A surface of β-strands and loops that mixes aromatic and aliphatic side chains with charged ones poses a problem: a partner must cover the nonpolar groups without stranding the charges away from water. Such a site on a DUF3194 domain-containing protein was the target of a 67-residue helical minibinder.

Target sequence: MTALRRLIRLFFNTYYEEDAKRVIEALEREAAPSKVRVTRSRVVPELYYVEIPLAGVESREEAARLAEKLAATARAVSDTVFGVKAYVVGWEDSAG

Starting binder: SEESEAIRDTVEDALFKIVLRDLRKEGVKNIDKRKVRRKVKKFMKSLSDEQTQKILLGLFFGPDEEQ

A model of the two together, with the target as the first chain:
């Protein structure tokens, strides 16, 4: 049993570590003052997972718009960034 | 759902890359990427959401270096 906090979960891929760093920095700027949590896949080294807290977000629709904005931000960093997916978690538990 | 779809897509793509990497490491020539993708898709259809999430966690927190 787990209680999920309201987060955006974002996956992205790049073969270039400097581009991954730039993605992370861009996401942190947009999430400020919230810190992002980043995990790099041990099995697929180009794959990264980012957790982005939803502090101050009042609705699921606002959270979804932010998720889309963050995905667009990640894609815009470099042509080498691919496979970007973002979605919102934790909102269903609040509603229920 | 959006979450389930995103997780499944991420796992499918990762498994496809792993299979290709393993075939290349074994020296296999003339790898048919379409056939590999179809086999991975078929495997994905056999998985529950729970199994898929466990594979996703394995991709990040991994087995030992012996694999």
């Amino acid at each position: 049993m787990t209680a999920l906090r309201r987060l955006i979960r974002l996956f992205f891929n790049t073969y270039y570590e400097e581009d991954a760093k730039r993605v992370i920095e861009a996401l942190e700027r947009e999430a400020a003052p919230s810190k992002v949590r980043v995990t790099r896949s041990r099995v697929v080294p180009e794959l990264y997972y980012v957790e982005i807290p939803l502090a101050g977000v009042e609705s699921r629709e606002e959270a979804a718009r932010l998720a889309e904005k963050l995905a667009a931000t990640a894609r815009a960093v470099s042509d080498t960034v691919f496979g970007v997916k973002a979605y919102v978690v934790g909102w269903e538990d609040s509603a229920g | 759902s959006e979450e389930s779809e995103a997780i499944r897509d991420t796992v499918e793509d990762a498994l496809f890359k792993i299979v290709l990497r393993d075939l290349r490491k074994e020296g296999v020539k003339n790898i048919d990427k379409r056939k590999v993708r179809r086999k991975v898709k078929k495997f994905m259809k056999s998985l529950s959401d729970e199994q898929t999430q466990k594979i996703l966690l394995g991709l990040f927190f991994g087995p030992d270096e012996e694999q």

Every structure and binding outcome described here was predicted by computation, and none was measured. The binder met the target through its first and third helices. Each step changed the incumbent, the best binder so far, and was judged against it.

The first step changed lysine 17 to leucine and leucine 59 to tyrosine. The lysine had hydrogen-bonded to target Asn13, paired with Glu46 and touched Phe82; Leu59 had bonded through its backbone to target Ser41, Arg42 and Val43. Predicted binding rose sharply, and both changes were kept. Leu17 lay against target Val44, Glu46 and Phe82, and Tyr59 against Val43. The pose shifted, and binder Phe61 replaced Phe60 in a site lined by target Phe11, Thr39, Leu47 and Tyr49. Better nonpolar packing probably helped, though neither change could be credited alone.

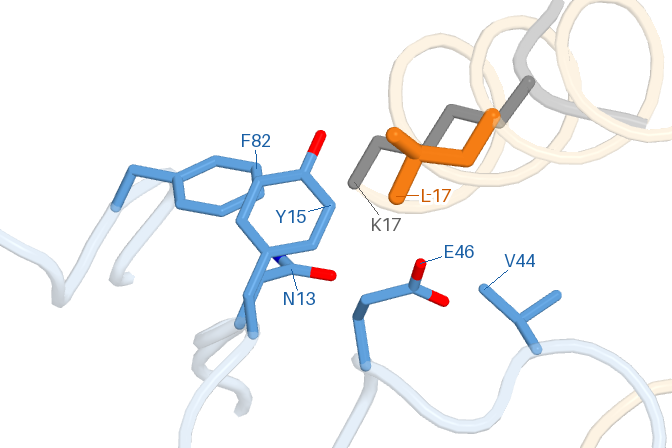
Lysine 17 (old side chain, gray) to leucine (new, orange), with target Asn13, Tyr15, Val44, Glu46 and Phe82 in blue. Dashes in these pictures mark polar contacts in a single prediction; the discussion ignores those that don't recur across predictions.

Next, leucine 17 went to phenylalanine and phenylalanine 61 to tyrosine, altering both newly seated residues. The predicted outcome was a steep decline. In a shifted pose, Phe17 retained only target Phe82, and Tyr61 only Thr39. The extra bulk or the hydroxyl may have fitted poorly.

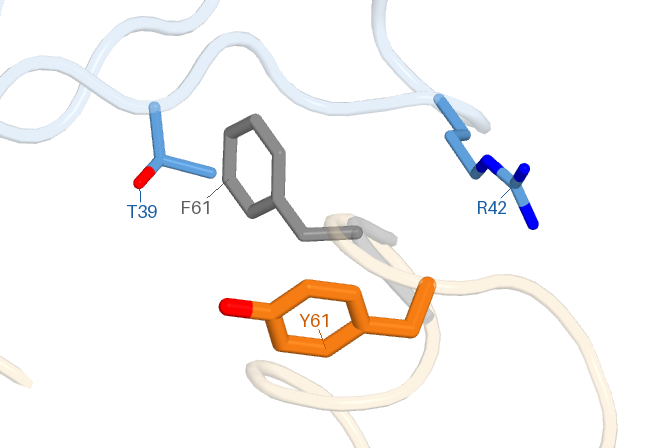
Phenylalanine 61 to tyrosine near target Thr39 and Arg42, with the old binder superimposed on the new pose.

Threonine 10 to isoleucine, at target Phe11, came with leucine 17 to proline, at Val44, Glu46 and Phe82. The computed effect was a reduction in binding. Ile10 added target Leu47 and Lys85, but Pro17 only grazed Glu46. Lost packing and proline's strain on a helix plausibly outweighed any gain.

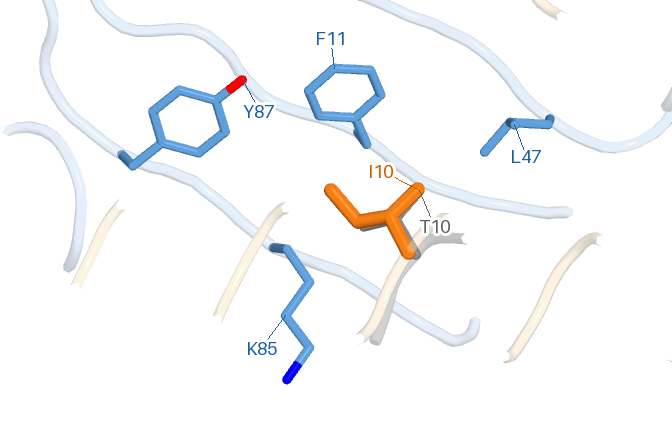
Threonine 10 to isoleucine, with target Phe11, Leu47, Lys85 and Tyr87.

Leucine 56 to tyrosine and leucine 57 to arginine followed. The former had rested on target Phe11, while the latter brushed Arg9, Phe11 and Tyr49. Modelled affinity came out far behind. Tyr56 stayed on Phe11, Arg57 found no lasting partner, and the binder moved. Polar groups may have suited this aromatic patch badly, particularly a cation near target Arg9.

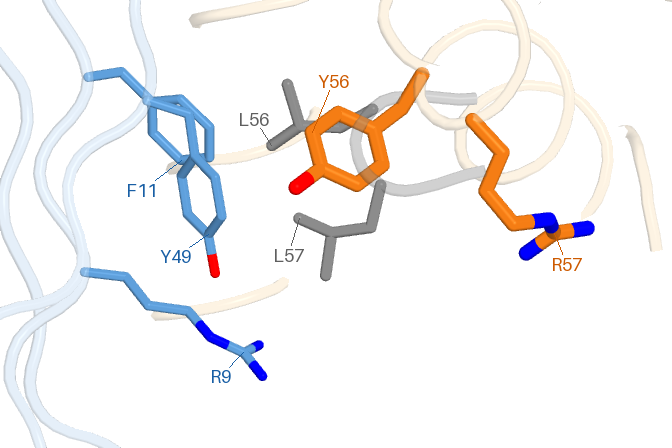
Leucine 56 to tyrosine and leucine 57 to arginine, with target Arg9, Phe11 and Tyr49.

Glutamate 3, against target Tyr87, and aspartate 9, against Lys85, were each changed to arginine. The prediction was a loss of affinity. Both arginines kept those neighbours, and binder Asp13 paired with Lys85. Placing a positive charge beside that lysine was a plausible cost.

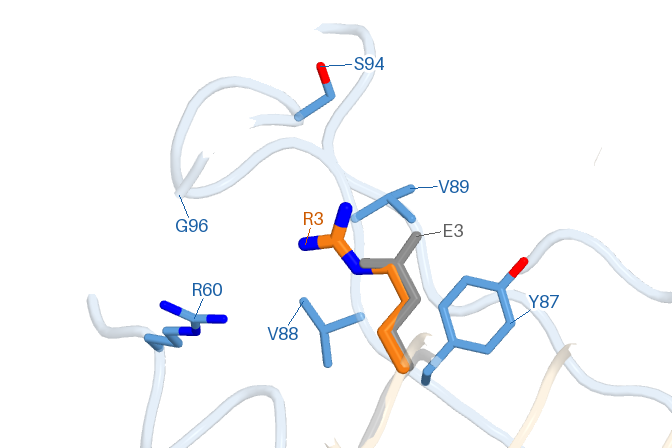
Glutamate 3 to arginine, with target Arg60, Tyr87, Val88 and Val89.

Aspartate 9 to tyrosine, again at target Lys85, accompanied leucine 57 to serine, on the fringe of Arg9, Phe11 and Tyr49. Predicted binding dropped sharply. Tyr9 lay against the lysine, while Ser57 made no stable contact. Removing a complementary charge and some nonpolar cover could both have mattered.

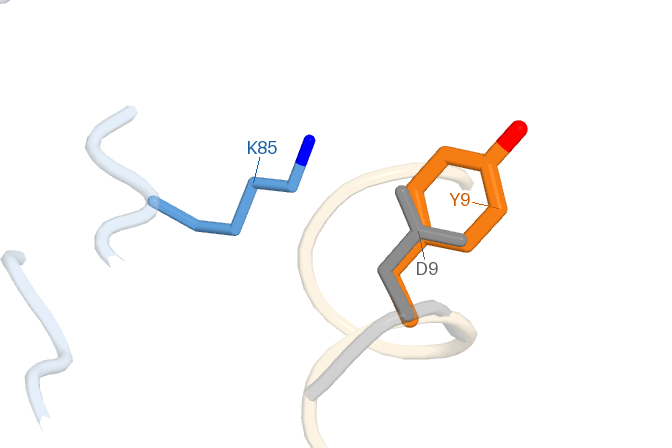
Aspartate 9 to tyrosine beside target Lys85.

Another step changed leucine 56, on target Phe11, to phenylalanine and aspartate 64, just reaching Arg42, to glutamine. The computed outcome was a large decline. Phe56 still met Phe11 and Gln64 had no steady partner, while binder Phe61 lost target Arg40 and Tyr48. The larger side chain at 56 perhaps disturbed the neighbouring packing.

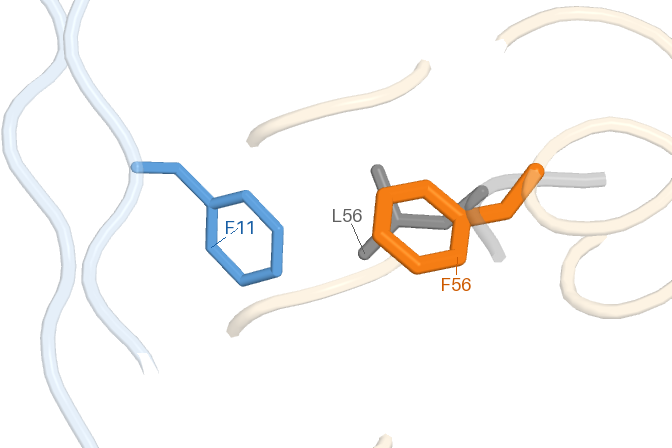
Leucine 56 to phenylalanine beside target Phe11.

Alanine 6 to tryptophan was combined with isoleucine 18 to tyrosine. The alanine had sat against target Lys85 and Tyr87, the isoleucine against Val44. The effect on predicted binding was a severe reduction. The binder could not be placed reliably, so crowding by the rings remained a conjecture.

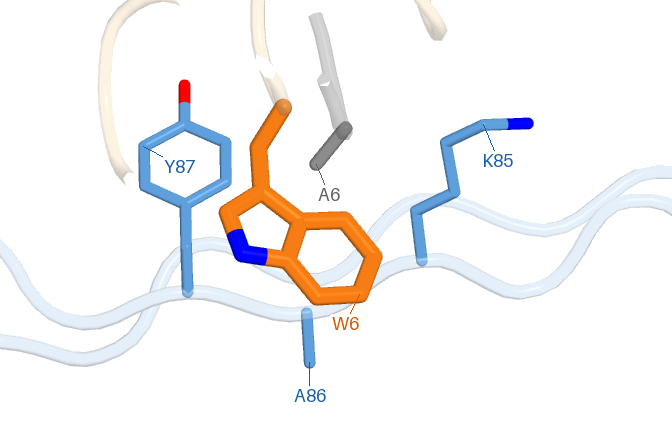
Alanine 6 to tryptophan, with target Lys85, Ala86 and Tyr87.

Aspartate 9 to proline and tyrosine 59 to aspartate replaced residues touching target Lys85 and Val43, respectively. Expected affinity fell far behind the incumbent's. No dependable pose emerged. Proline may have distorted the first helix, and a carboxylate was probably a poor partner for valine.

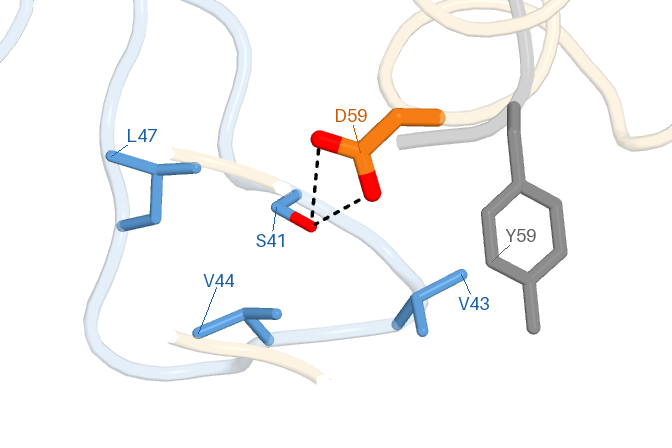
Tyrosine 59 to aspartate, with target Ser41, Val43, Val44 and Leu47.

Arginine 21, hydrogen-bonded to the backbone of target Val43, was changed to leucine, and glutamine 53, grazing Arg9, to asparagine. A large loss of affinity was predicted. Asn53 kept its marginal contact, but Leu21 disengaged and binder Ala14 left target Val44. The hydrogen bond had probably helped tether the helix to this loop.

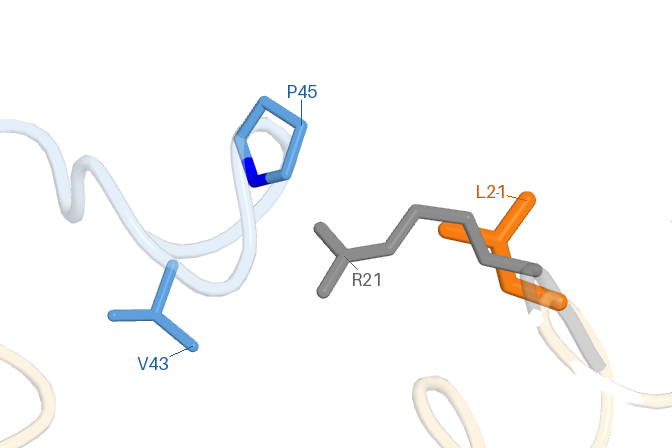
Arginine 21 to leucine near target Val43 and Pro45.

Threonine 10, on target Phe11, and tyrosine 59, on Val43, both went to glutamate. Computed binding dropped steeply. The binder's placement was uncertain, but the cost of stripping water from carboxylates against nonpolar groups offered a likely reason.

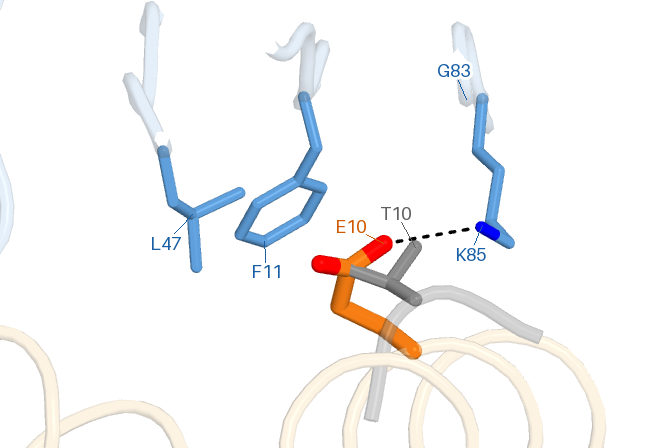
Threonine 10 to glutamate, with target Phe11, Leu47, Gly83 and Lys85.

Glutamate 5, which had no regular target partner, was changed to arginine, and isoleucine 18, on target Val44, to valine. The modelled outcome was a large decline. Arg5 remained free, Val18 only skimmed Val43 and Val44, and binder Ala14 lost Val44. The shorter side chain may have loosened the fit, although the charge reversal could have contributed.

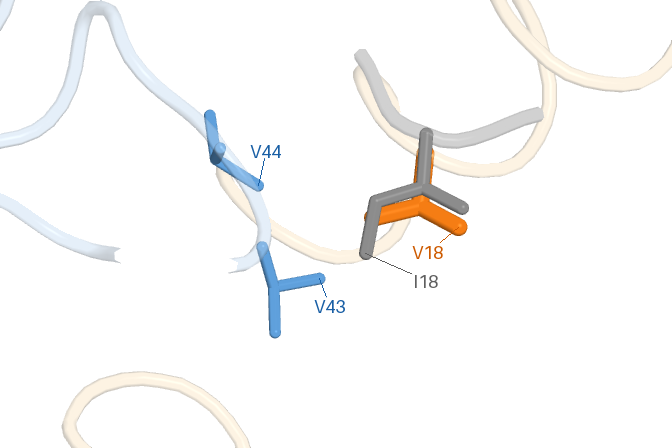
Isoleucine 18 to valine near target Val43 and Val44.

Aspartates 9 and 64, the first against target Lys85 and the second at the edge of Arg42, were both lengthened to glutamate. The predicted effect was about neutral, and the incumbent stayed. Glu9 formed a salt bridge with Lys85, and Glu64 settled against Arg42. Retaining the charge apparently mattered more than extending its reach.

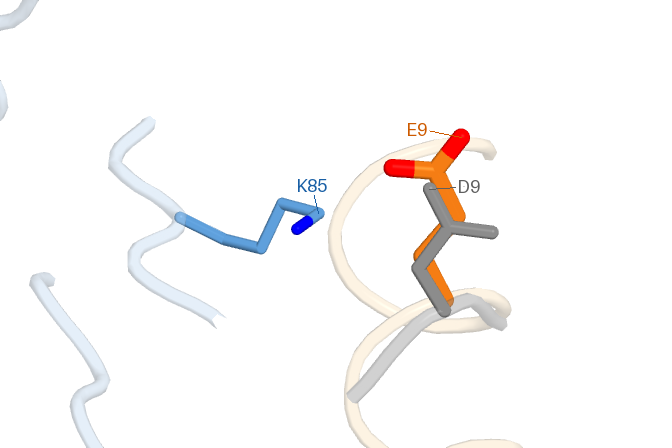
Aspartate 9 to glutamate beside target Lys85.

Isoleucine 18 to leucine, at target Val44, was paired with aspartate 64 to tryptophan, near Arg42. Computed affinity came out behind. Leu18 switched to target Val43 and Trp64 found no firm contact, though binder Arg21 gained a salt bridge to target Glu46. Isoleucine's shape may have matched the loop better.

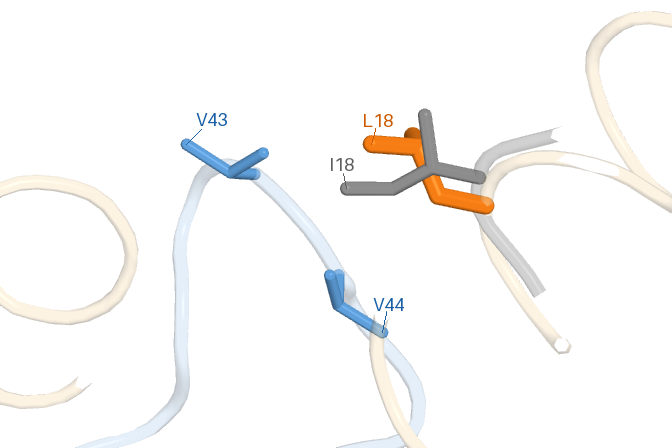
Isoleucine 18 to leucine near target Val43 and Val44.

Alanine 6, against target Lys85 and Tyr87, then went to aspartate, and phenylalanine 61, in the site around Phe11 and Tyr49, to asparagine. The prediction was a heavy loss of affinity. Asp6 kept the same neighbours, but Asn61 disengaged and the pose shifted, bringing binder Phe60 onto target Phe11. A small amide presumably could not replace the ring.

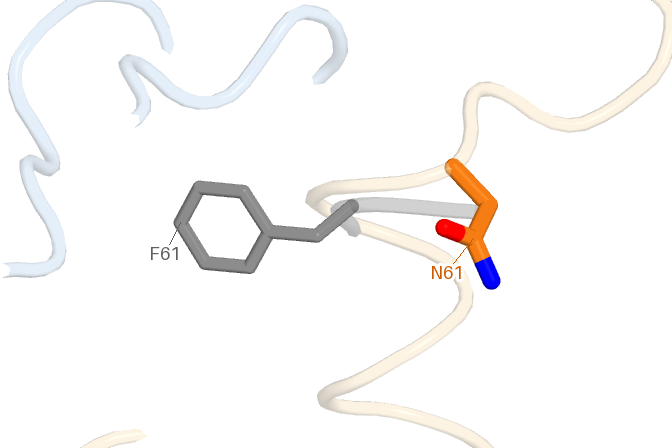
Phenylalanine 61 to asparagine, with the old binder superimposed on the new pose and no target residue near enough to draw.

Isoleucine 18 to threonine and phenylalanine 61 to tryptophan altered the contacts with target Val44 and that same aromatic site. Predicted binding dropped. Thr18 scarcely reached Val44, and in a shifted pose Trp61 rested only on Tyr49. The indole may have been too large, and threonine too small or polar.

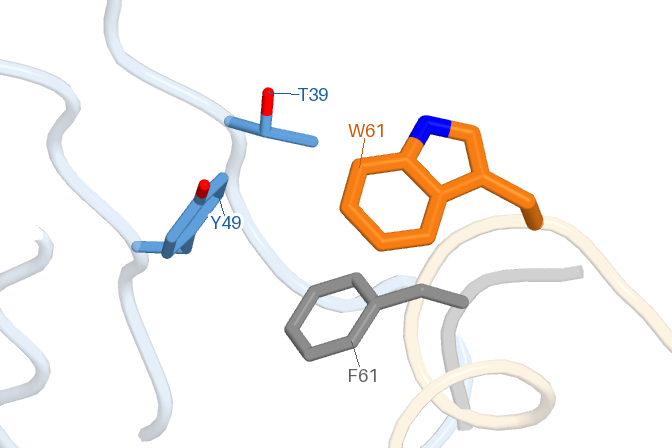
Phenylalanine 61 to tryptophan near target Thr39 and Tyr49, with the old binder superimposed on the new pose.

Glutamate 3, on target Tyr87, was again changed to arginine, now with glutamine 67, which had no stable contact, changed to asparagine. The computed outcome was an improvement, and both were kept. Arg3 stayed on Tyr87, close to the like charge of target Arg9; Asn67 remained free, and binder Asp64 closed onto target Arg42. These contacts did not readily explain the gain. The result did suggest that arginine at binder position 9 had been the liability in the earlier pairing.

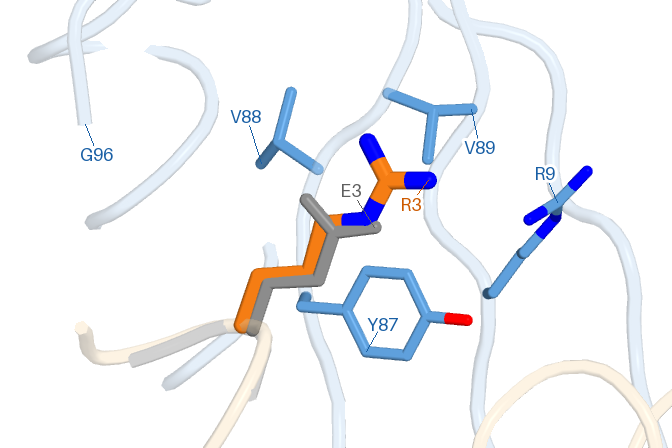
Glutamate 3 to arginine, with target Arg9, Tyr87, Val88 and Val89.

This last incumbent, carrying Arg3, Leu17, Tyr59 and Asn67, was the best overall. Its interface was modelled with confidence, and its predicted binding was far better than that of the starting design.

Final binder: SERSEAIRDTVEDALFLIVLRDLRKEGVKNIDKRKVRRKVKKFMKSLSDEQTQKILLGYFFGPDEEN

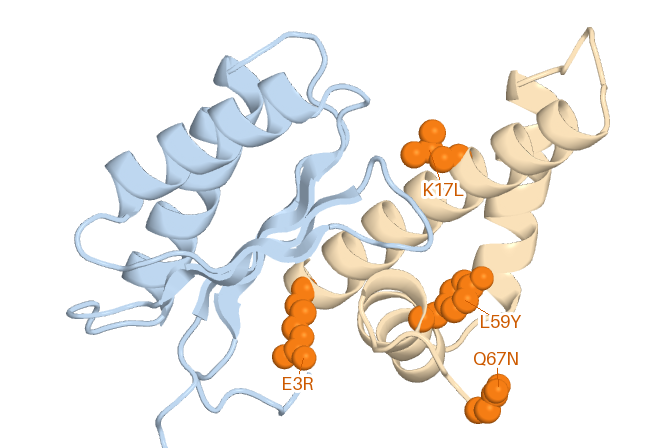
The final complex, with the target pale blue, the binder pale orange and side chains that differ from the start as orange spheres.

The predictions favored a nonpolar centre: phenylalanine at binder position 61 among target Phe11, Thr39, Leu47 and Tyr49, with leucines 56 and 57 beside Phe11. They favored covering the target's Val43 and Val44 with binder Ala14, Leu17, Ile18, Tyr59 and Phe60, while Arg21 bonded to the loop's backbone. At the edges, the preferred designs kept position 6 small and held acids at 9 and 64, facing target Lys85 and Arg42. Designs fared worse with prolines in the first helix, acids at 10 and 59, aromatic rings at 56, or any tested replacement of Ile18 or Phe61. Because the changes came in pairs, each single-position preference remained an inference.